# Sequence edits in a minibinder against a bacterial cell wall-binding protein

The binder covers an exposed strand edge and the neighbouring strands and loops of its target, a bacterial cell wall-binding protein.

Target sequence: MSNTAFAAGWQKDNTGWWWQNDNGSYPSNTWQWVDGNHDGVSECYYFDGNGYMLANTTTPDGYVVNADGAWVVSGTVQTKAAEAQTATENQEQSSVDIYGNYVNPYGEVITLTNENGALILRYYEDKGGEMEILASAMQKVNDTTYQSTTYEAVNIKFTNNTTFTFYDGIVYTKQ

Starting minibinder, 65 residues: QPLIILYSFKIEDAKGNIREVDFESEDPNLRDALEEFLQQYPAEANQKVTISVKEELPKGAAAAQ

In the starting design, the binder's third strand pairs with the target backbone at Met131, Ile133 and Ala135, and its first helix lies across target Tyr124, Met131 and Ile133. All structures and outcomes here are computed, and none rests on a binding measurement. Each mutant is compared with the parent sequence, the best design at that point. Edits always refer to the binder.

## 1. E35W, A45M, N46H, I51M

The sequence containing E35W, A45M, N46H and I51M is predicted to bind more loosely and is discarded. In the parent, binder Glu35 packs on target Tyr124, Asn46 hydrogen-bonds to Ala135, Ala137, Thr150 and Tyr151, and Ile51 pairs with Met131. Ala45 only grazes the target. The mutant has no reliable pose, so the loss cannot be traced to one edit.

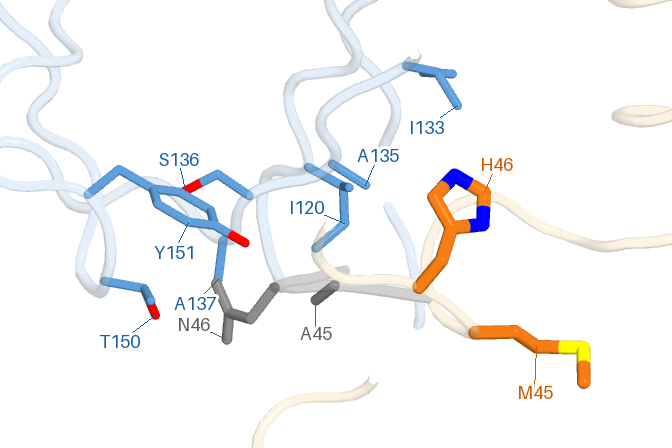
N46H and A45M overlaid on the parent's pose near target Ala135, Ala137 and Thr150, with old side chains gray, new ones orange and target residues blue. Each close-up shows one of several predicted models, with close polar atoms joined by dashes; the text goes by what most predictions agree on, which may be fewer bonds.

## 2. L38F

Bearing the L38F substitution, the binder is expected to bind less strongly, and the parent stands. Helix residue Leu38 rests on target Ile133, whereas the phenylalanine mutant cannot be placed with confidence. Both side chains are hydrophobic, which suggests that shape matters here and that a rigid ring fits less well.

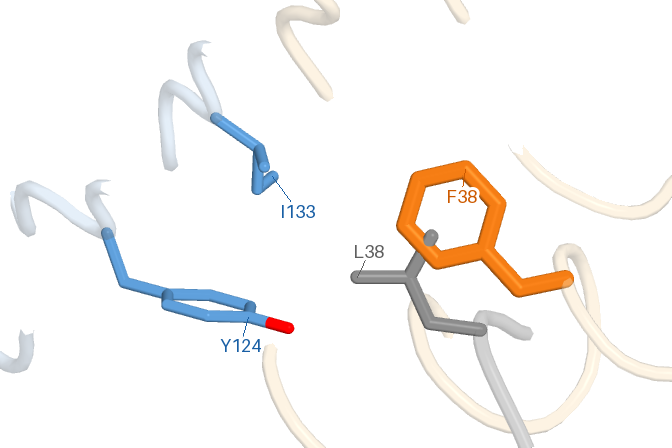
L38F beside target Tyr124 and Ile133.

## 3. A43Q, A45W

Consider A43Q with A45W. Predicted affinity is lowered, and neither edit is kept. In the binder's loop, the Ala43 backbone hydrogen-bonds to target Arg122, and Ala45 lightly touches Ile120, Ala135 and Ala137. Larger side chains may crowd this loop, although the mutant's pose is too uncertain to show it.

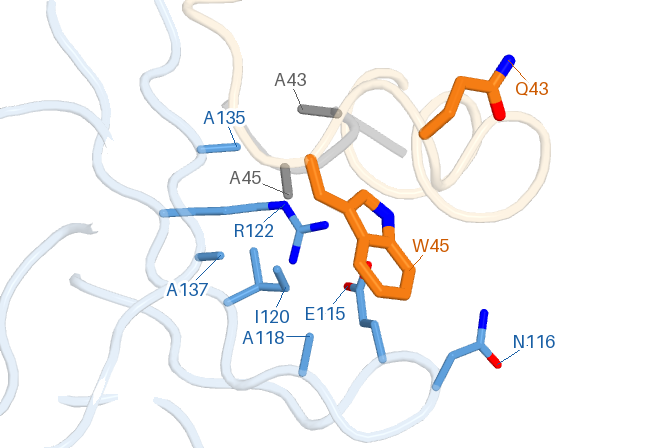
A45W and A43Q near target Ile120, Arg122, Ala135 and Ala137.

## 4. L30R, R31F

The L30R, R31F mutant is modelled to bind worse and is dropped. Binder Leu30 and Arg31 both pack on target Met131, with Leu30 also reaching Glu130. Arginine at position 30 could in principle pair with that glutamate, but no dependable pose emerges, and the two effects cannot be separated.

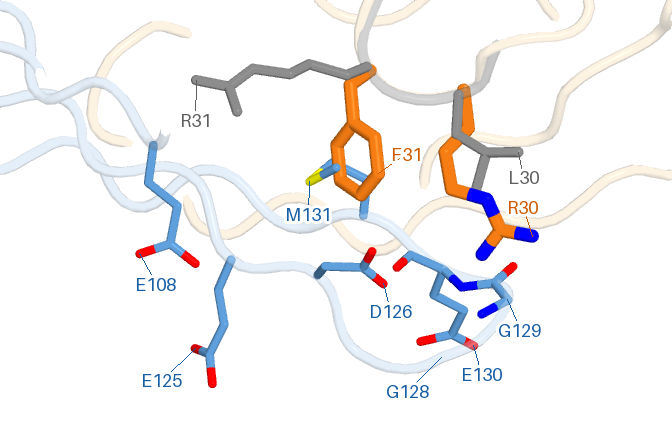
R31F and L30R overlaid on the parent's pose near target Asp126, Glu130 and Met131.

## 5. R19I, R31K, N46D, A61L

According to the model, R19I, R31K, N46D and A61L together likely enhance binding, and this mutant becomes the parent sequence. Binder Lys31 packs on target Tyr124 as well as Met131, where arginine packed only on Met131. Asp46, similar in shape to asparagine, retains its hydrogen bonds. Positions 19 and 61 make no persistent target contact before or after. The added tyrosine packing may help, but no edit is isolated.

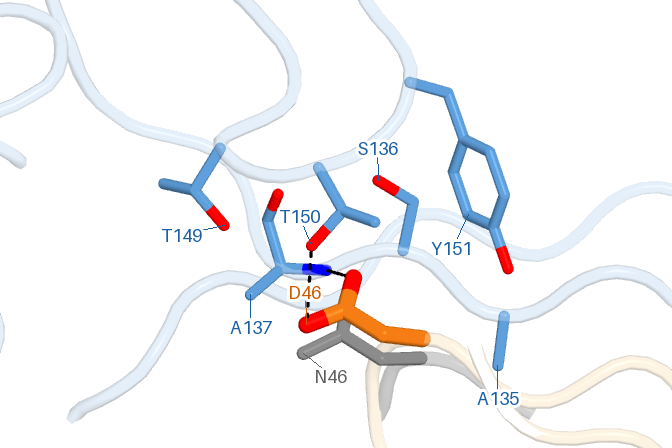
N46D near target Ala135, Ala137, Thr150 and Tyr151.

## 6. I4T, E24I

On this prediction, I4T and E24I would make binding stronger, and both are carried forward. They lie in the binder's first and second strands, and neither position has lasting contact with the target in either sequence. Contacts at these sites therefore do not explain the gain. Threonine and isoleucine both favor strands, so an effect on the fold is possible.

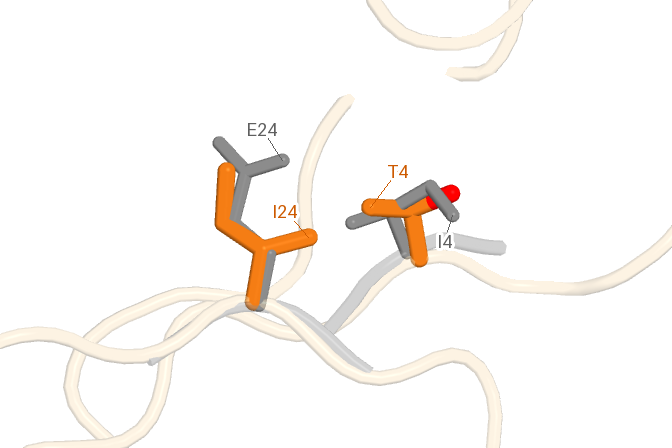
I4T and E24I, with the old binder overlaid on the new pose and no target residue close enough to draw.

## 7. L30A, E35Q, L38T, D46N

The sequence containing L30A, E35Q, L38T and D46N is predicted to bind far more loosely and is set aside. In the current parent, binder Leu30 packs on target Gly129 and Glu130, Glu35 hydrogen-bonds to Tyr124, and Leu38 touches Tyr124 and Ile133. No convincing pose remains. Asn46 made the same contacts as Asp46 earlier, so suspicion leans toward the helix edits, which shrink both leucines.

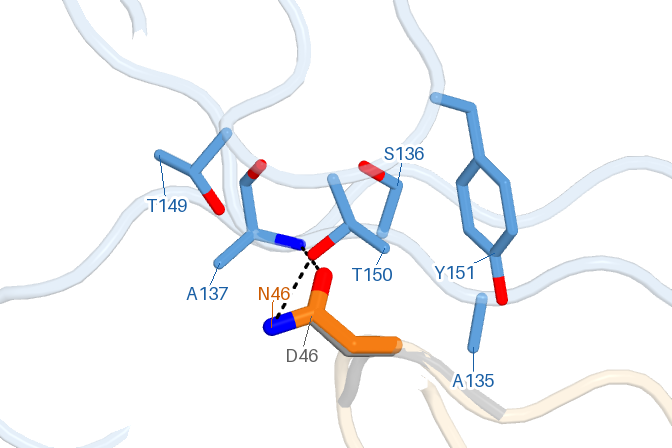
D46N near target Ala135, Ala137, Thr150 and Tyr151.

## 8. K31E, L38A, A45Y, S52T

Bearing K31E, L38A, A45Y and S52T, the binder is expected to bind much less strongly, and the parent is retained. The edits reverse the charge of binder Lys31, which lies on target Tyr124 and Met131, trim Leu38 where it meets Ile133, and enlarge Ala45. Ser52 only brushes target Gly129 and Glu130. Without a reliable pose, any of these could contribute.

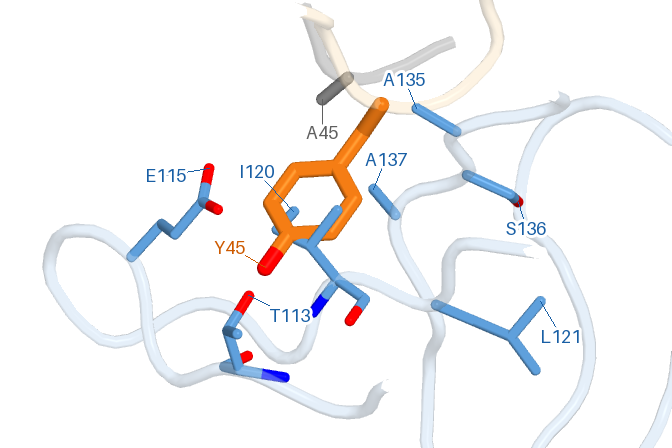
A45Y overlaid on the parent's pose near target Ile120, Ala135 and Ala137.

## 9. F9I

Consider F9I. Relative to the parent sequence, predicted affinity is raised, and the edit is adopted. Position 9, in the binder's first strand, has no sustained target contact with either side chain. Elsewhere, binder Thr50 gains packing on target Glu132. The smaller residue may let the binder's sheet settle differently against the target, an indirect effect that remains an inference.

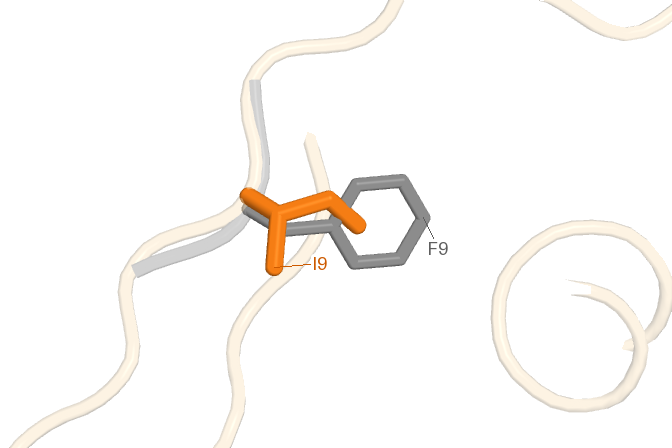
F9I, with no target residue close enough to draw.

## 10. V49E

The V49E mutant is modelled to bind far worse and is dropped. Like valine, binder Glu49 pairs with the backbone of target Ile133 and packs on that residue, although binder Leu34 loses its contact with Glu132. So small a change in contacts hardly accounts for the loss. A likely cost is placing a carboxylate against a hydrophobic side chain, and glutamate also favors strands less than valine does.

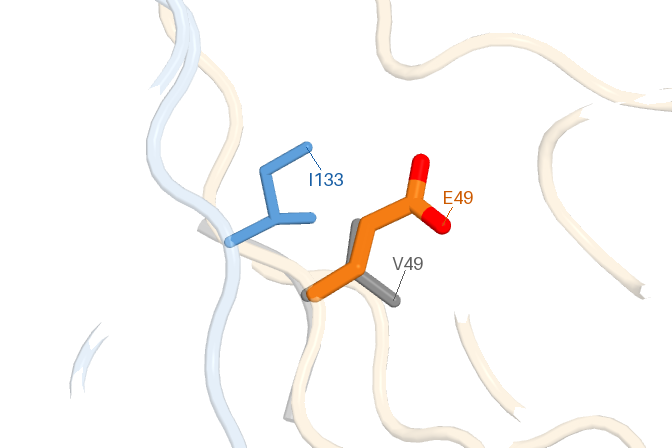
V49E beside target Ile133.

## 11. L34K, A45V, Q47M, V49I

According to the model, L34K, A45V, Q47M and V49I likely diminish binding greatly, so none is kept. Binder Leu34 sits centrally, packing on target Tyr124, Met131, Glu132 and Ile133, and lysine would bring a charge into this largely nonpolar patch. The other edits alter loop residue Ala45 and the strand residues paired with target Ala135 and Ile133. The pose is uncertain and the cause unresolved.

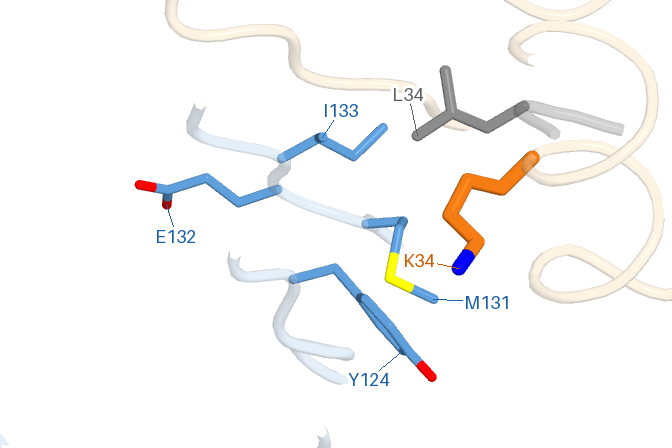
L34K near target Tyr124, Met131, Glu132 and Ile133.

## 12. A14I, L34K, L38F, D46Q

On this prediction, A14I, L34K, L38F and D46Q would make binding much weaker, and the parent stands. L38F was unfavorable alone in an earlier parent, and here it accompanies a charge at position 34 and a longer side chain at the hydrogen-bonding position 46. Binder Ala14 has only marginal contact with target Thr150. The mutant finds no trustworthy pose.

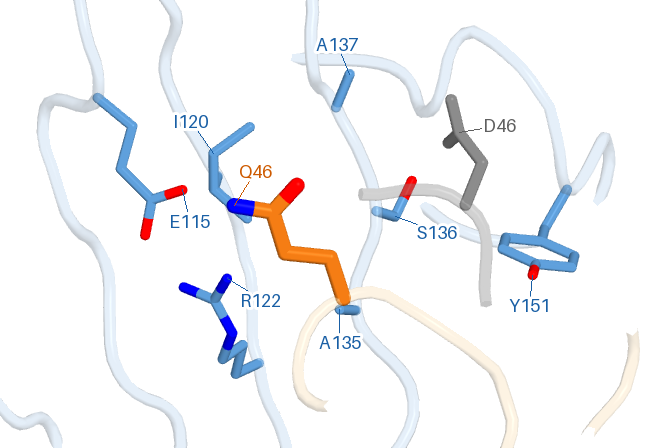
D46Q overlaid on the parent's pose near target Ala135, Ala137 and Tyr151.

## 13. L34M, E35K, A45S, D46E

The sequence containing L34M, E35K, A45S and D46E is predicted to bind far more loosely and is discarded. Three edits are chemically mild, while E35K reverses a charge beside target Tyr124. Glutamate keeps the charge of binder Asp46 but adds a methylene, which could misalign its hydrogen bonds to target Ala137 and Thr150. No confident pose is available to check this.

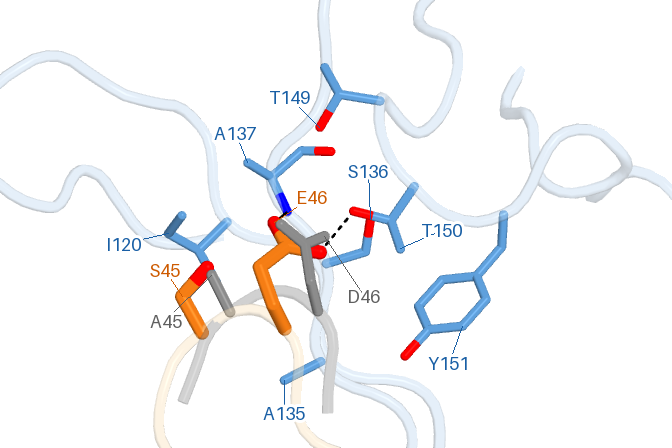
D46E and A45S near target Ile120, Ala135, Ala137 and Thr150.

## 14. Q47I

Bearing the Q47I substitution, the binder is expected to bind much less strongly, and glutamine is retained. Binder Ile47 keeps the pairing with target Ala135 and adds a backbone hydrogen bond to Tyr151. However, binder Ala43 loses its bond to Arg122, Leu34 leaves Glu132, and Leu30 shifts from Gly129 to Met131. The edit appears to disturb the seating of the loop and helix, outweighing the local gain.

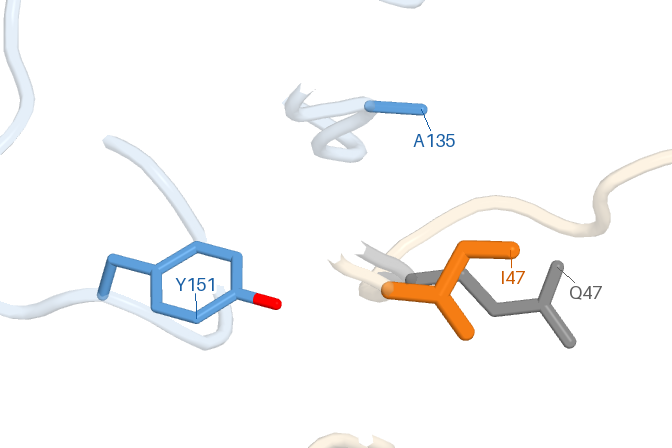
Q47I beside target Ala135 and Tyr151.

## 15. L30A, E35R, L38F, T50L

Consider L30A, E35R, L38F and T50L. Predicted affinity is sharply lowered, and the parent is unchanged. Binder Thr50 packs on target Glu130 and Glu132 and hydrogen-bonds to the latter, which a leucine side chain cannot do. Three contacting helix residues change as well, and the mutant cannot be placed reliably, so the share due to T50L is unknown.

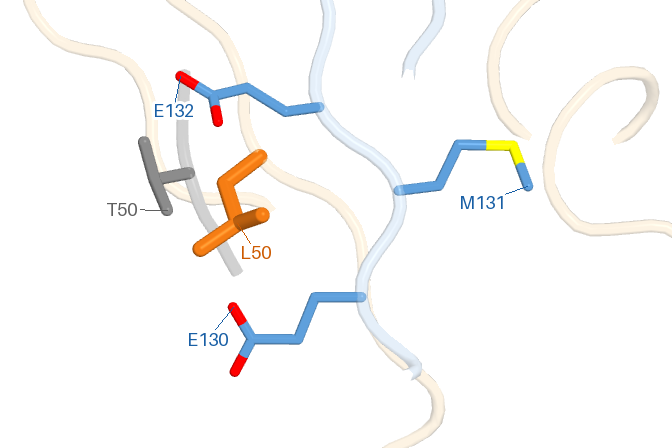
T50L near target Glu130, Met131 and Glu132.

## 16. S8L, P28L

The S8L, P28L mutant is modelled to bind far worse and is dropped. Neither site, in the binder's first strand and the loop preceding its first helix, contacts the target consistently. Yet binder Lys31 loses target Tyr124 and Met131, and Leu34 loses Tyr124, while Leu30 gains Met131 and Ala43 gains Ile133. This pattern suggests a displaced helix, perhaps because the proline no longer constrains the loop.

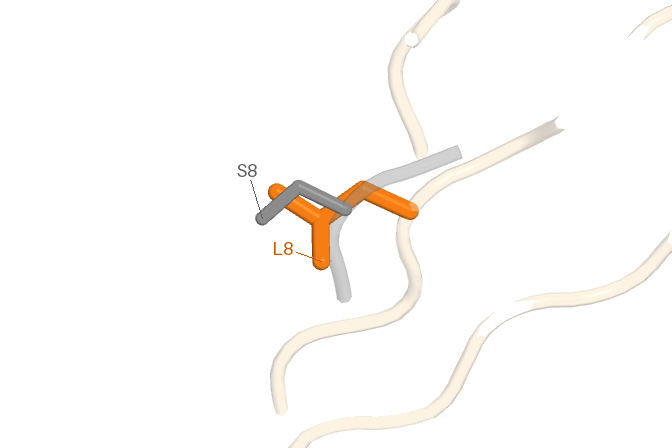
S8L, with no target residue close enough to draw.

## 17. E35Y, L38E, I51F, S52K

According to the model, E35Y, L38E, I51F and S52K likely diminish binding, and they are not adopted. Binder Glu38 hydrogen-bonds to target Tyr124 and still touches Ile133, Lys52 packs on Glu130, and Lys31 forms a salt bridge with Asp126. Against this, binder residues 31, 34 and 35 all lose their packing on Tyr124, and Phe51 keeps its backbone pairing with Met131 but no longer packs there. The new polar contacts apparently do not repay the lost packing.

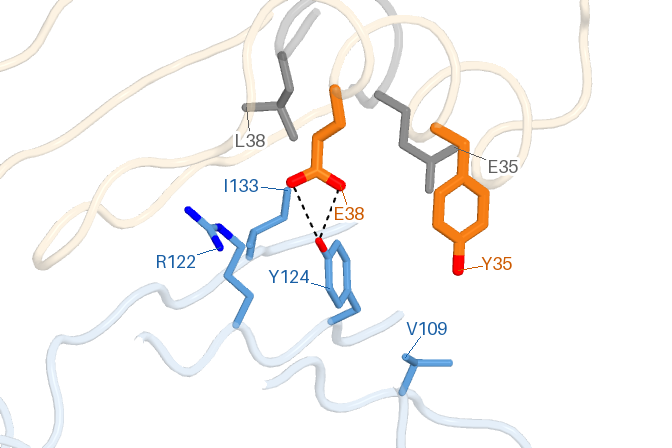
L38E and E35Y near target Arg122, Tyr124 and Ile133.

## The best design and what the target favors

The best design is mutant 9, which carries I4T, F9I, R19I, E24I, R31K, N46D and A61L. It has a confidently modelled interface and is predicted to bind far better than the starting design.

Final sequence: QPLTILYSIKIEDAKGNIIEVDFISEDPNLKDALEEFLQQYPAEADQKVTISVKEELPKGLAAAQ

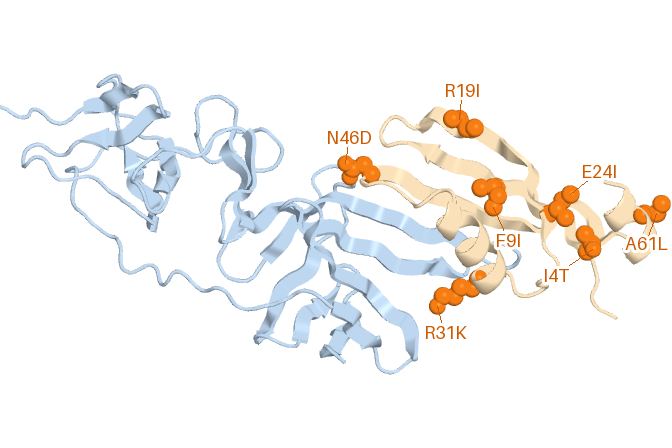
The final complex, with the target pale blue, the binder pale orange and side chains that differ from the start as orange spheres.

The predictions favor a binder strand that pairs with target Ala135, Ile133 and Met131 through positions 46, 47, 49 and 51. The preferred strand has a short polar residue at 46 for the hydrogen bonds around target Thr150, glutamine at 47, branched hydrophobic residues at 49 and 51, and threonine at 50 facing Glu132. Binder Lys48 adds packing on target Glu132, Leu134 and Tyr151.

On the helix, the favored arrangement places Leu34 and Leu38 against the patch formed by target Tyr124, Met131 and Ile133, flanked by Leu30, Lys31 and Glu35. Small residues at 43 and 45 appear to suit the loop near target Arg122 and Ile120.

The clearest changes to avoid, each tested alone, are phenylalanine at 38, glutamate at 49 and isoleucine at 47. The other preferences rest on contacts and combined edits and are less certain. Five of the seven retained edits make no steady target contact, so the predictions also favor exploring the supporting fold while preserving the strand pairing and helix packing.